# Nanobody variants against a predicted DNA-binding protein from Desulfobacula

The target is a predicted DNA-binding protein from Desulfobacula, possibly a single domain of it: MDTATFIKVSRKALGLTQDQLSPLINKKRYNISFYESGKTTPPGDVVLKIIQLRFPELCLSDTHSKSEDNPKTGKKQTESPKMLVA

The starting nanobody (VHH), numbered sequentially along its chain, is: QVQLVQSGGGLVQAGGSLRLSCAASVRFATVLNMGWYRQAPGKQRELVADISINGNTNYADSGKGRFTISRDNAKNTVYLQMNRLKPEDTAVYYCHAEYVYRRRSEAWGQGTQVTVSS

A model of the two together, with the target as the first chain:
Amino acid sequence: MDTATFIKVSRKALGLTQDQLSPLINKKRYNISFYESGKTTPPGDVVLKIIQLRFPELCLSDTHSKSEDNPKTGKKQTESPKMLVA
Amino acid sequence: QVQLVQSGGGLVQAGGSLRLSCAASVRFATVLNMGWYRQAPGKQRELVADISINGNTNYADSGKGRFTISRDNAKNTVYLQMNRLKPEDTAVYYCHAEYVYRRRSEAWGQGTQVTVSS
Repeated sequence: MDTATFIKVSRKALGLTQDQLSPLINKKRYNISFYESGKTTPPGDVVLKIIQLRFPELCLSDTHSKSEDNPKTGKKQTESPKMLVA
Repeated sequence: QVQLVQSGGGLVQAGGSLRLSCAASVRFATVLNMGWYRQAPGKQRELVADISINGNTNYADSGKGRFTISRDNAKNTVYLQMNRLKPEDTAVYYCHAEYVYRRRSEAWGQGTQVTVSS
């Protein structure tokens, strides 16, 4: 699966239009259109943000499933897998 | 899975003011829109105001000019400043959020009573 297909499939799985995805990844709608058509390669942080939106468990792997972390601090999170988010 | 915790509300005399707050307890979720709805006894729940992640606001006519919605994205908190309150504003006020966690979803706060005495 190439990145263009991954972004388009991911956006549709999230239930978002390109305009709704735009603020979540800090890119203009036309950037997203170019990513999804394969005209432009998305930056890695865009791909990682989309992964975080679709598969938040990868960012919660440092806590037990149900405590999903975070226990404390409202915000980010504890030990998120360093290699993914923090 | 976003929890919305409301604060504010209570009893106030007509002409007075109240400020409602609602904080989203989030981890790895991204909050798109936040806003306020209200429901008086025997009536349908209705929108009061909402605000997008980009700061765009939308107000129902009933509070337009008297109510101001604002948002602190760093705290995932939305505020509703209600001025020149009228007895008709008496209702339970509910915080609402649309967010993304695996897919687009929504959450509701627990509700807070606002009572405006004449």

All structures here are models, and every binding outcome is a prediction drawn from the modeled interface rather than a measurement.

## CDR3 and CDR1 around the target's Pro56

Y101L leaves computed binding essentially unchanged from the starting design, which remains the baseline. The binder's Tyr101, in CDR3, rests against the target's Pro56, and leucine does the same. This nonpolar contact apparently does not require an aromatic ring.

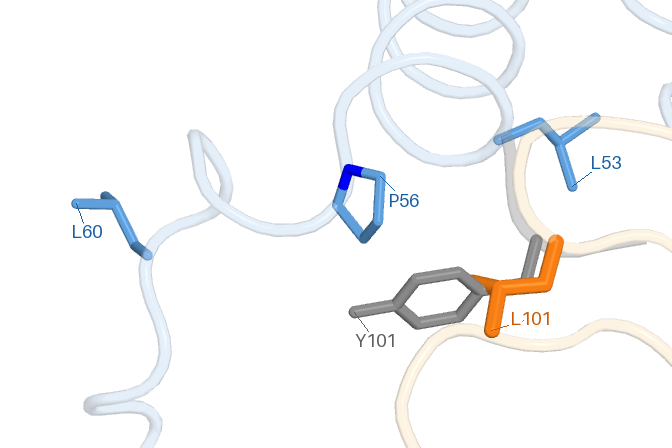
Y101L beside the target's Leu53, Pro56 and Leu60, with the old side chain in gray, the new one in orange and target residues in blue. Only one of the repeated predictions is pictured each time, with dashes for its possible hydrogen bonds; the description keeps to bonds found in a majority of the models.

Y101F is predicted to be harmless, with no gain either, so tyrosine stays. The binder shifts, but phenylalanine still lies against the target's Pro56, suggesting that the tyrosine hydroxyl adds little in this baseline.

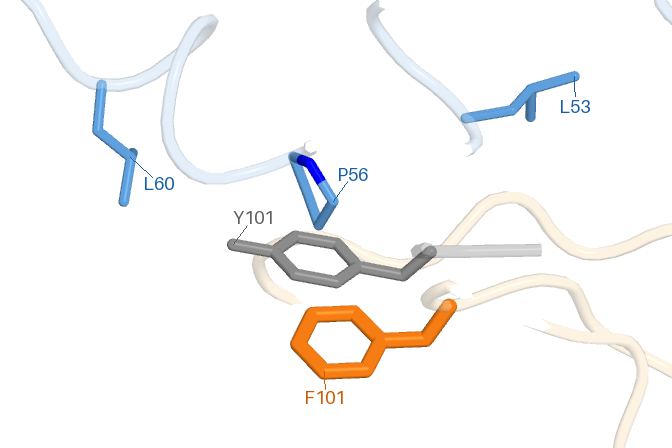
Y101F with the target's Leu53, Pro56 and Leu60.

R27H ranks level with the baseline and is not kept. Arg27, in the binder's CDR1, forms a salt bridge with the target's Asp62. The histidine variant cannot be placed reliably, so the fate of that contact is uncertain, but the tie suggests arginine is not essential.

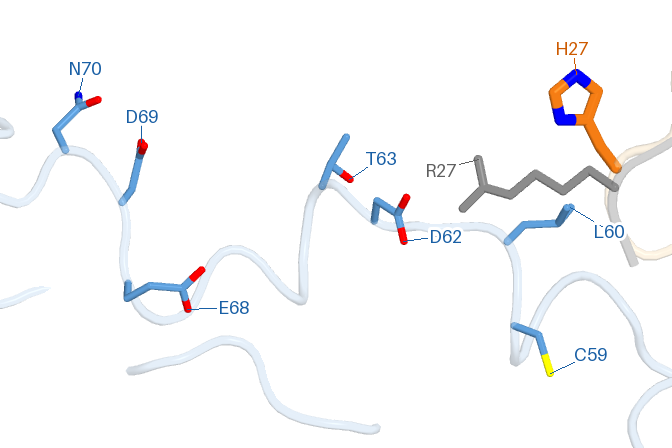
R27H near the target's Cys59, Leu60, Asp62 and Thr63.

Y101P underperforms in silico and is dropped. Tyrosine's contact with the target's Pro56 gives way to an uncertain binding geometry. Proline restricts the backbone and has little reach, which may explain why it does not substitute as leucine and phenylalanine do.

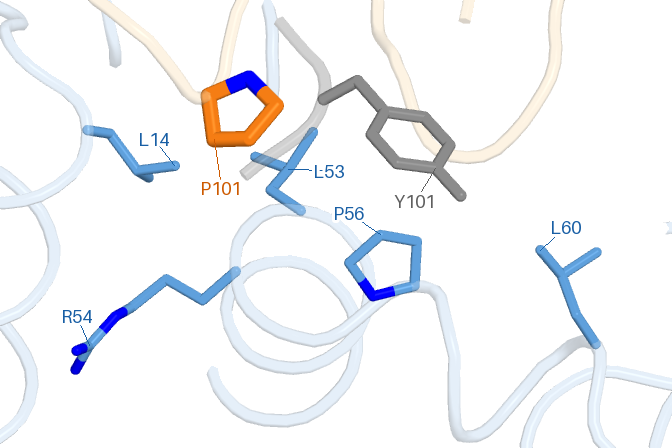
Y101P, laid onto the earlier design's pose, with the target's Leu53, Arg54, Pro56 and Leu60.

With R102I, computed binding goes down, and the baseline holds. The binder's Arg102 makes a backbone-to-backbone hydrogen bond with the target's Leu53, lies against Pro56 and forms a salt bridge with Glu57. The variant has no dependable placement. Isoleucine cannot form the salt bridge, and its branching close to the backbone may hinder the loop's approach.

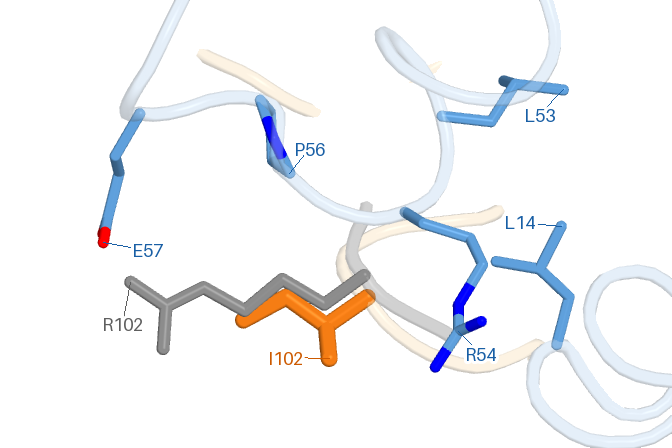
R102I with the target's Leu53, Arg54, Pro56 and Glu57.

F28M/R102G outperforms the starting design in silico and becomes the baseline. In CDR1, Phe28 lies against the target's Pro56 and Leu60, whereas Met28 has no consistent contact. Gly102 gives up arginine's side-chain contacts but keeps the backbone bond to the target's Leu53. As the binder shifts, its Val100 gains contact with the target's Leu14, while its Arg103 and Arg104 lose theirs. Glycine may let CDR3 settle differently, but neither swap is tested alone, so neither can take the credit.

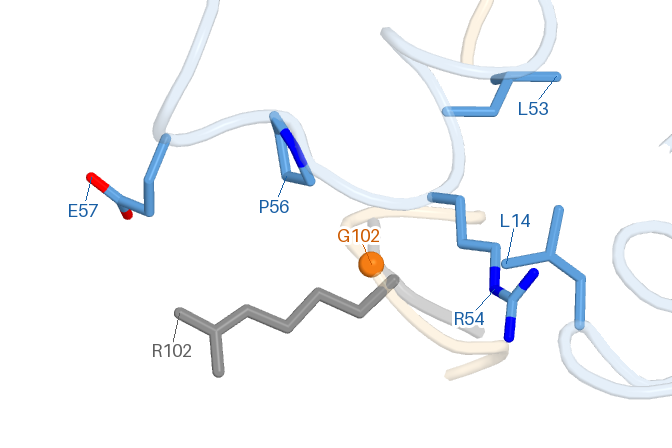
The R102G swap with the target's Leu14, Leu53, Arg54, Pro56 and Glu57.

## CDR3 along the target's Leu14, Leu16 and Leu53

The predicted effect of R104N is negative, and the swap is discarded. In this baseline, the binder's Arg104 hydrogen-bonds to the target's Gln20 and the backbone of Gly15. Asparagine instead bonds backbone to backbone with Leu14 and touches Leu16. The binder moves, and its Arg103 replaces Val100 against Leu14. A short, neutral side chain may be a poor substitute for a long, positive one here.

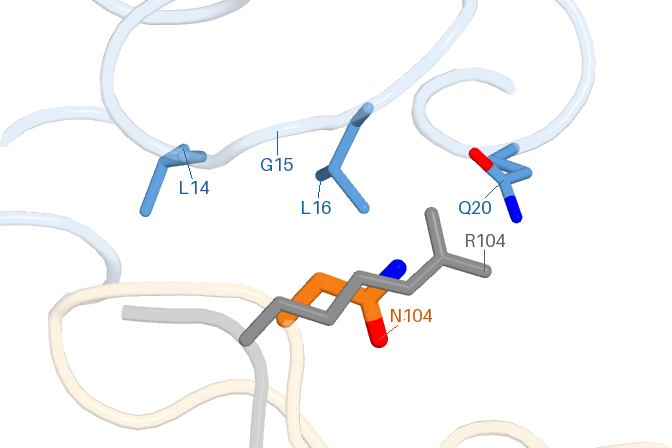
R104N with the target's Leu14, Gly15, Leu16 and Gln20.

G102Y/R104P ranks far lower than the baseline and is not carried forward. Without a reliable arrangement, neither Gly102's bond to the target's Leu53 nor Arg104's bonds to Gly15 and Gln20 can be confirmed. Tyrosine adds bulk, while proline stiffens the loop and lacks a backbone hydrogen-bond donor. Either or both could be responsible.

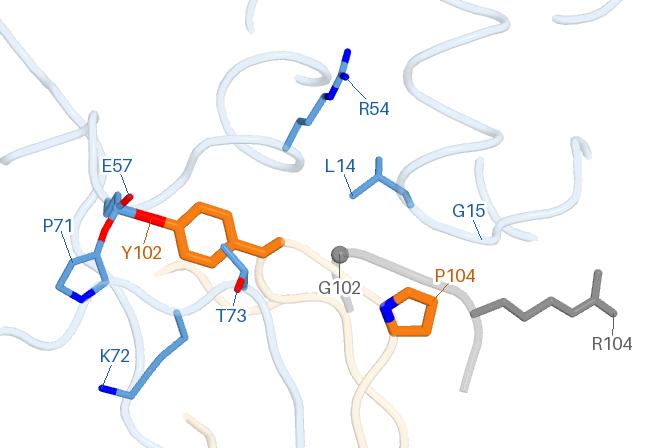
G102Y/R104P with target residues including Leu14, Gly15, Arg54 and Glu57.

G102D is predicted to be very harmful, so glycine stays. Gly102 bonds to the backbone of the target's Leu53, but the aspartate variant finds no clear position. The added side chain may obstruct that close approach, and its charge could be unfavorable near the target's Glu57.

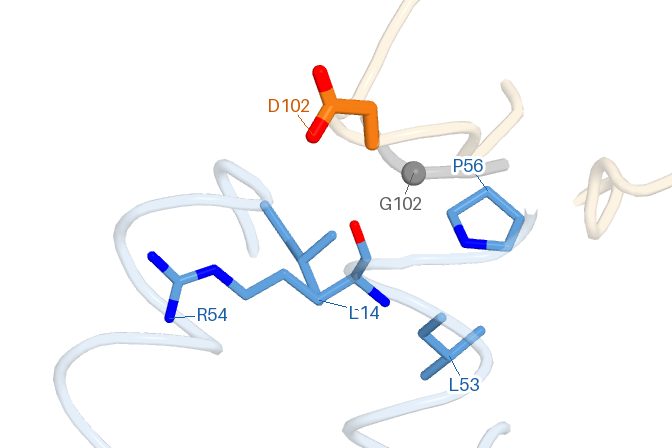
G102D with the target's Leu14, Leu53, Arg54 and Pro56.

Computed binding goes down sharply with Y101D, which is also discarded. In this baseline, the binder's Tyr101 both rests on the target's Pro56 and hydrogen-bonds to Glu57. The variant's placement is uncertain, but aspartate plausibly removes the nonpolar surface shared by tyrosine, phenylalanine and leucine while bringing like charges together.

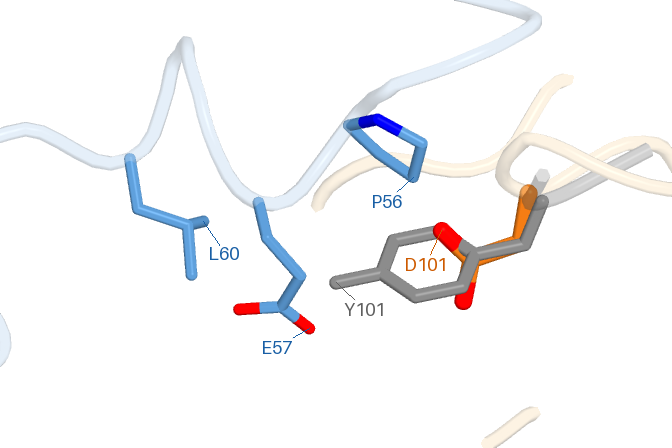
Y101D, laid onto the earlier design's pose, with the target's Pro56, Glu57 and Leu60.

V100Q underperforms by a wide margin in silico, leaving the baseline intact. The binder's Val100 nestles among the target's Leu14, Leu16 and Leu53, whereas the glutamine variant yields no trustworthy fit. A longer, polar side chain probably suits this leucine cluster poorly, since its amide would find few hydrogen-bond partners.

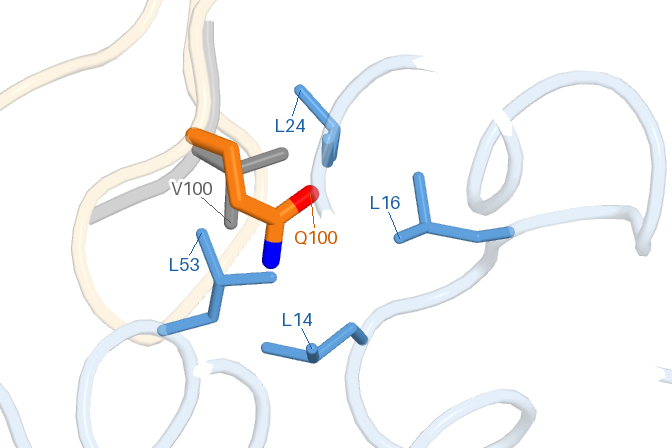
V100Q, laid onto the earlier design's pose, with the target's Leu14, Leu16, Leu24 and Leu53.

## The CDR loops around the target's Pro23 and Leu24

T30R raises computed binding and becomes the baseline. Thr30, in CDR1, hydrogen-bonds to the target's Lys49 in the starting design but has no stable partner after F28M/R102G. Arginine reaches the backbone of the target's Leu24 with a hydrogen bond and lies against Leu24 and Leu53. Its long nonpolar stem and polar tip seem well matched to this edge of the leucine cluster.

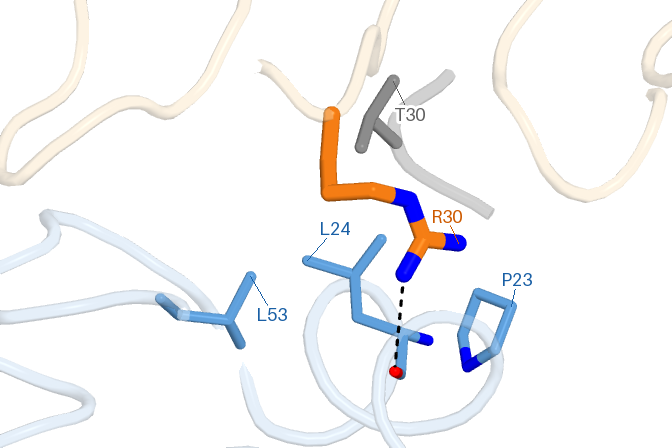
T30R with the target's Pro23, Leu24 and Leu53.

I53F ranks lower and is set aside. At this CDR2 position, isoleucine and phenylalanine both contact the target's Pro23. The binder shifts, however, and although its Val100 gains the target's Leu24, its Arg30 loses the hydrogen bond to that residue's backbone. The larger ring may displace the binder without offering a new contact of its own.

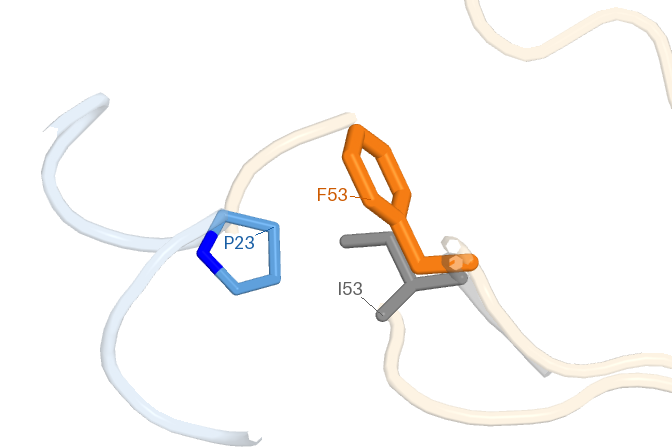
I53F at the target's Pro23, with the old binder laid onto the new pose.

For G102L, the predicted effect is strongly negative, and glycine is retained. Leucine touches the target's Pro56 but loses the backbone bond to Leu53. The shifted binder gains contacts from Met28 to Pro56 and from Arg103 and Arg104 to Leu14. However, its Val100 leaves the target's Leu14 and Leu53, and its Arg30 no longer bonds to Leu24. Bulk at position 102 appears to unseat the surrounding interface.

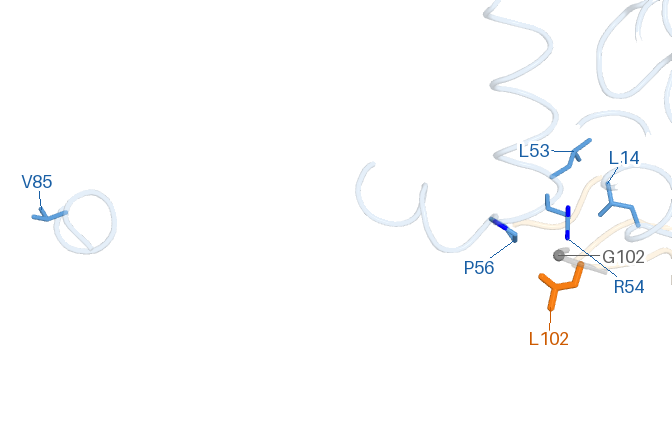
G102L with the target's Leu14, Leu53, Arg54 and Pro56.

## The interface around the target's Gln20

R104K is predicted to be helpful and becomes the baseline. Arginine's hydrogen bonds to the target's Gly15 and Gln20 give way to a backbone-to-backbone bond with Leu14 and packing against Leu16. The binder repositions: its Arg30 leaves the target's Leu24 for the backbone of Gln52, its Leu32 gains Gln20, its Val100 gains Leu24, and its Met28 loses a contact with Leu60 present in the preceding baseline. Asn104 makes the same direct contacts yet ranks lower than arginine, so these alone do not explain the gain. Lysine's charge and slender shape may favor the wider rearrangement.

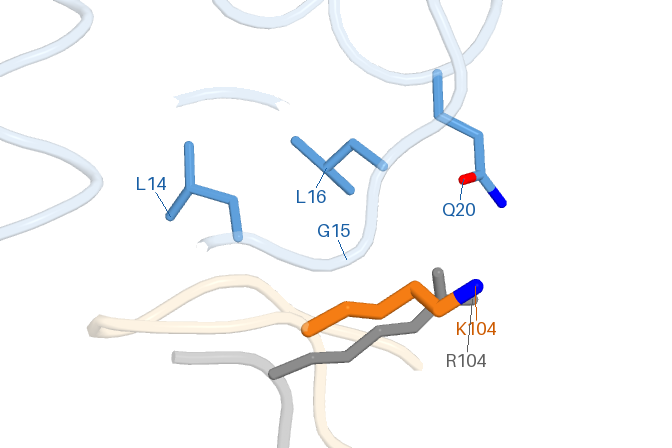
R104K with the target's Leu14, Gly15, Leu16 and Gln20.

L32F sends computed binding steeply down and is not kept. Leu32, in CDR1, fits against the target's Gln20 and Leu24, whereas phenylalanine only grazes Leu24 in a shifted complex. The rigid ring is probably too large for the space that leucine fills.

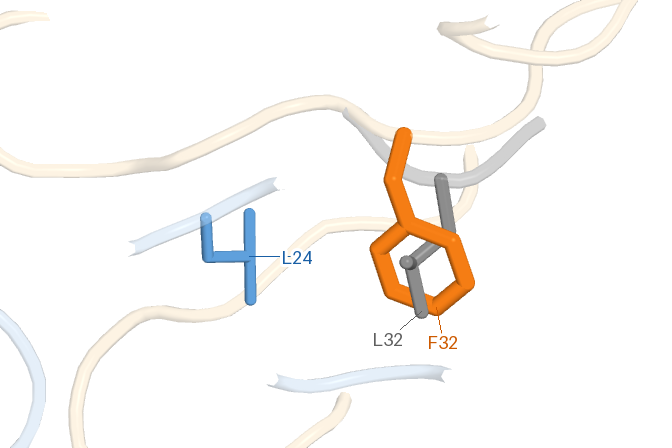
L32F at the target's Leu24, with the old binder laid onto the new pose.

N56D is predicted to be neutral, and the baseline stands. The binder moves, but neither residue at this CDR2 position makes lasting contact with the target, which likely explains why the added charge matters little.

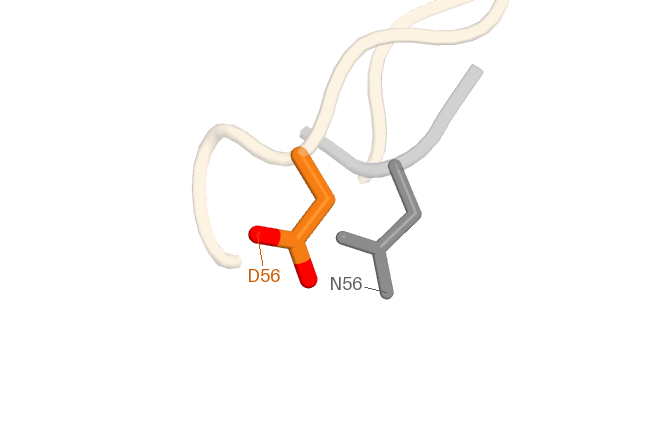
N56D, with no target residue close enough to be drawn.

N54K ranks about the same as the baseline and is not adopted. Asn54, in CDR2, only brushes the target's Pro23, while lysine lies against it. The binder's Met28 regains the target's Leu60, and its Arg30 returns from Gln52 to Leu24, but its Leu32 loses Gln20. These gains and losses may cancel.

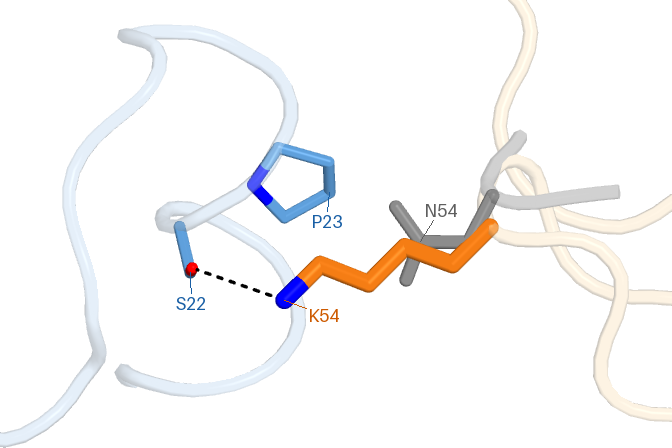
N54K with the target's Ser22 and Pro23.

K104W underperforms in silico, so lysine stays. Tryptophan preserves the backbone bond to the target's Leu14 and the contact with Leu16, and adds Gly15. The binder shifts, though: its Arg30 touches Leu24 but loses the bond to Gln52, its Leu32 leaves Gln20, and its Val100 leaves Leu24. The bulky, uncharged ring seems to gain local contact at the expense of the overall fit.

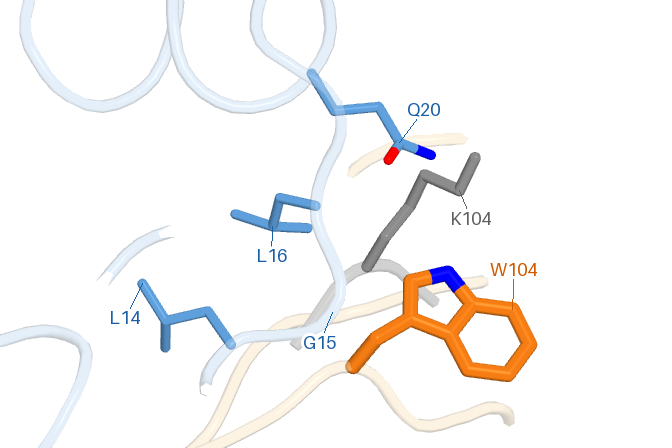
K104W with the target's Leu14, Gly15, Leu16 and Gln20.

## The resulting interface

The best design carries F28M/T30R/R102G/R104K. It ranks far higher in silico than the starting design, and its interface is modeled with moderate confidence.

Its sequence is: QVQLVQSGGGLVQAGGSLRLSCAASVRMARVLNMGWYRQAPGKQRELVADISINGNTNYADSGKGRFTISRDNAKNTVYLQMNRLKPEDTAVYYCHAEYVYGRKSEAWGQGTQVTVSS

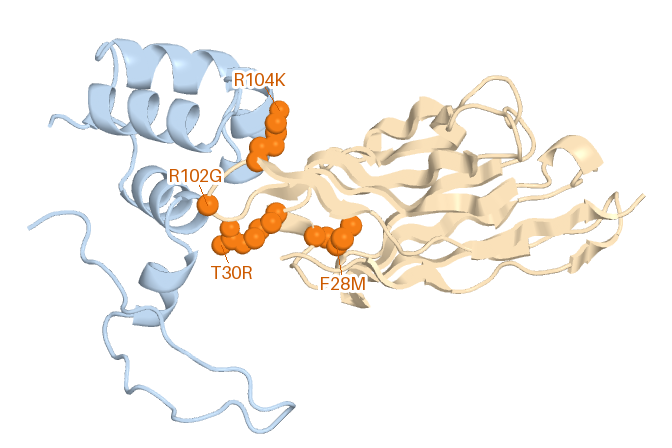
The whole final complex, with the target in pale blue, the binder in pale orange and the side chains changed from the start as orange spheres.

The predictions favor a binder that covers the target's Leu16, Leu24 and Leu53 with compact nonpolar side chains and secures CDR3 through backbone hydrogen bonds to Leu53 and Leu14. On the binder, Val100 sits at the center of this patch, with Leu32 against the target's Gln20 and Leu24 and Ile53 against Pro23. Position 101 suits a sizable hydrophobic side chain on the target's Pro56: tyrosine, phenylalanine and leucine are comparable in the starting design.

Glycine is favored over the replacements tried at binder position 102, although its advantage over arginine is seen only together with F28M. Long, positive side chains suit the edges, with Arg30 reaching the target's backbone and Lys104 lying along Leu16. Arg103 also contacts the target's Leu14 but is never varied. The swaps tried at binder positions 27, 54 and 56 make little predicted difference.

The predictions disfavor glutamine at binder position 100, proline or aspartate at 101, and isoleucine, leucine or aspartate at 102. They also count against asparagine at 104 and against the aromatic rings tried at 32, 53 and 104, where extra bulk appears to disturb the fit more than it adds to it.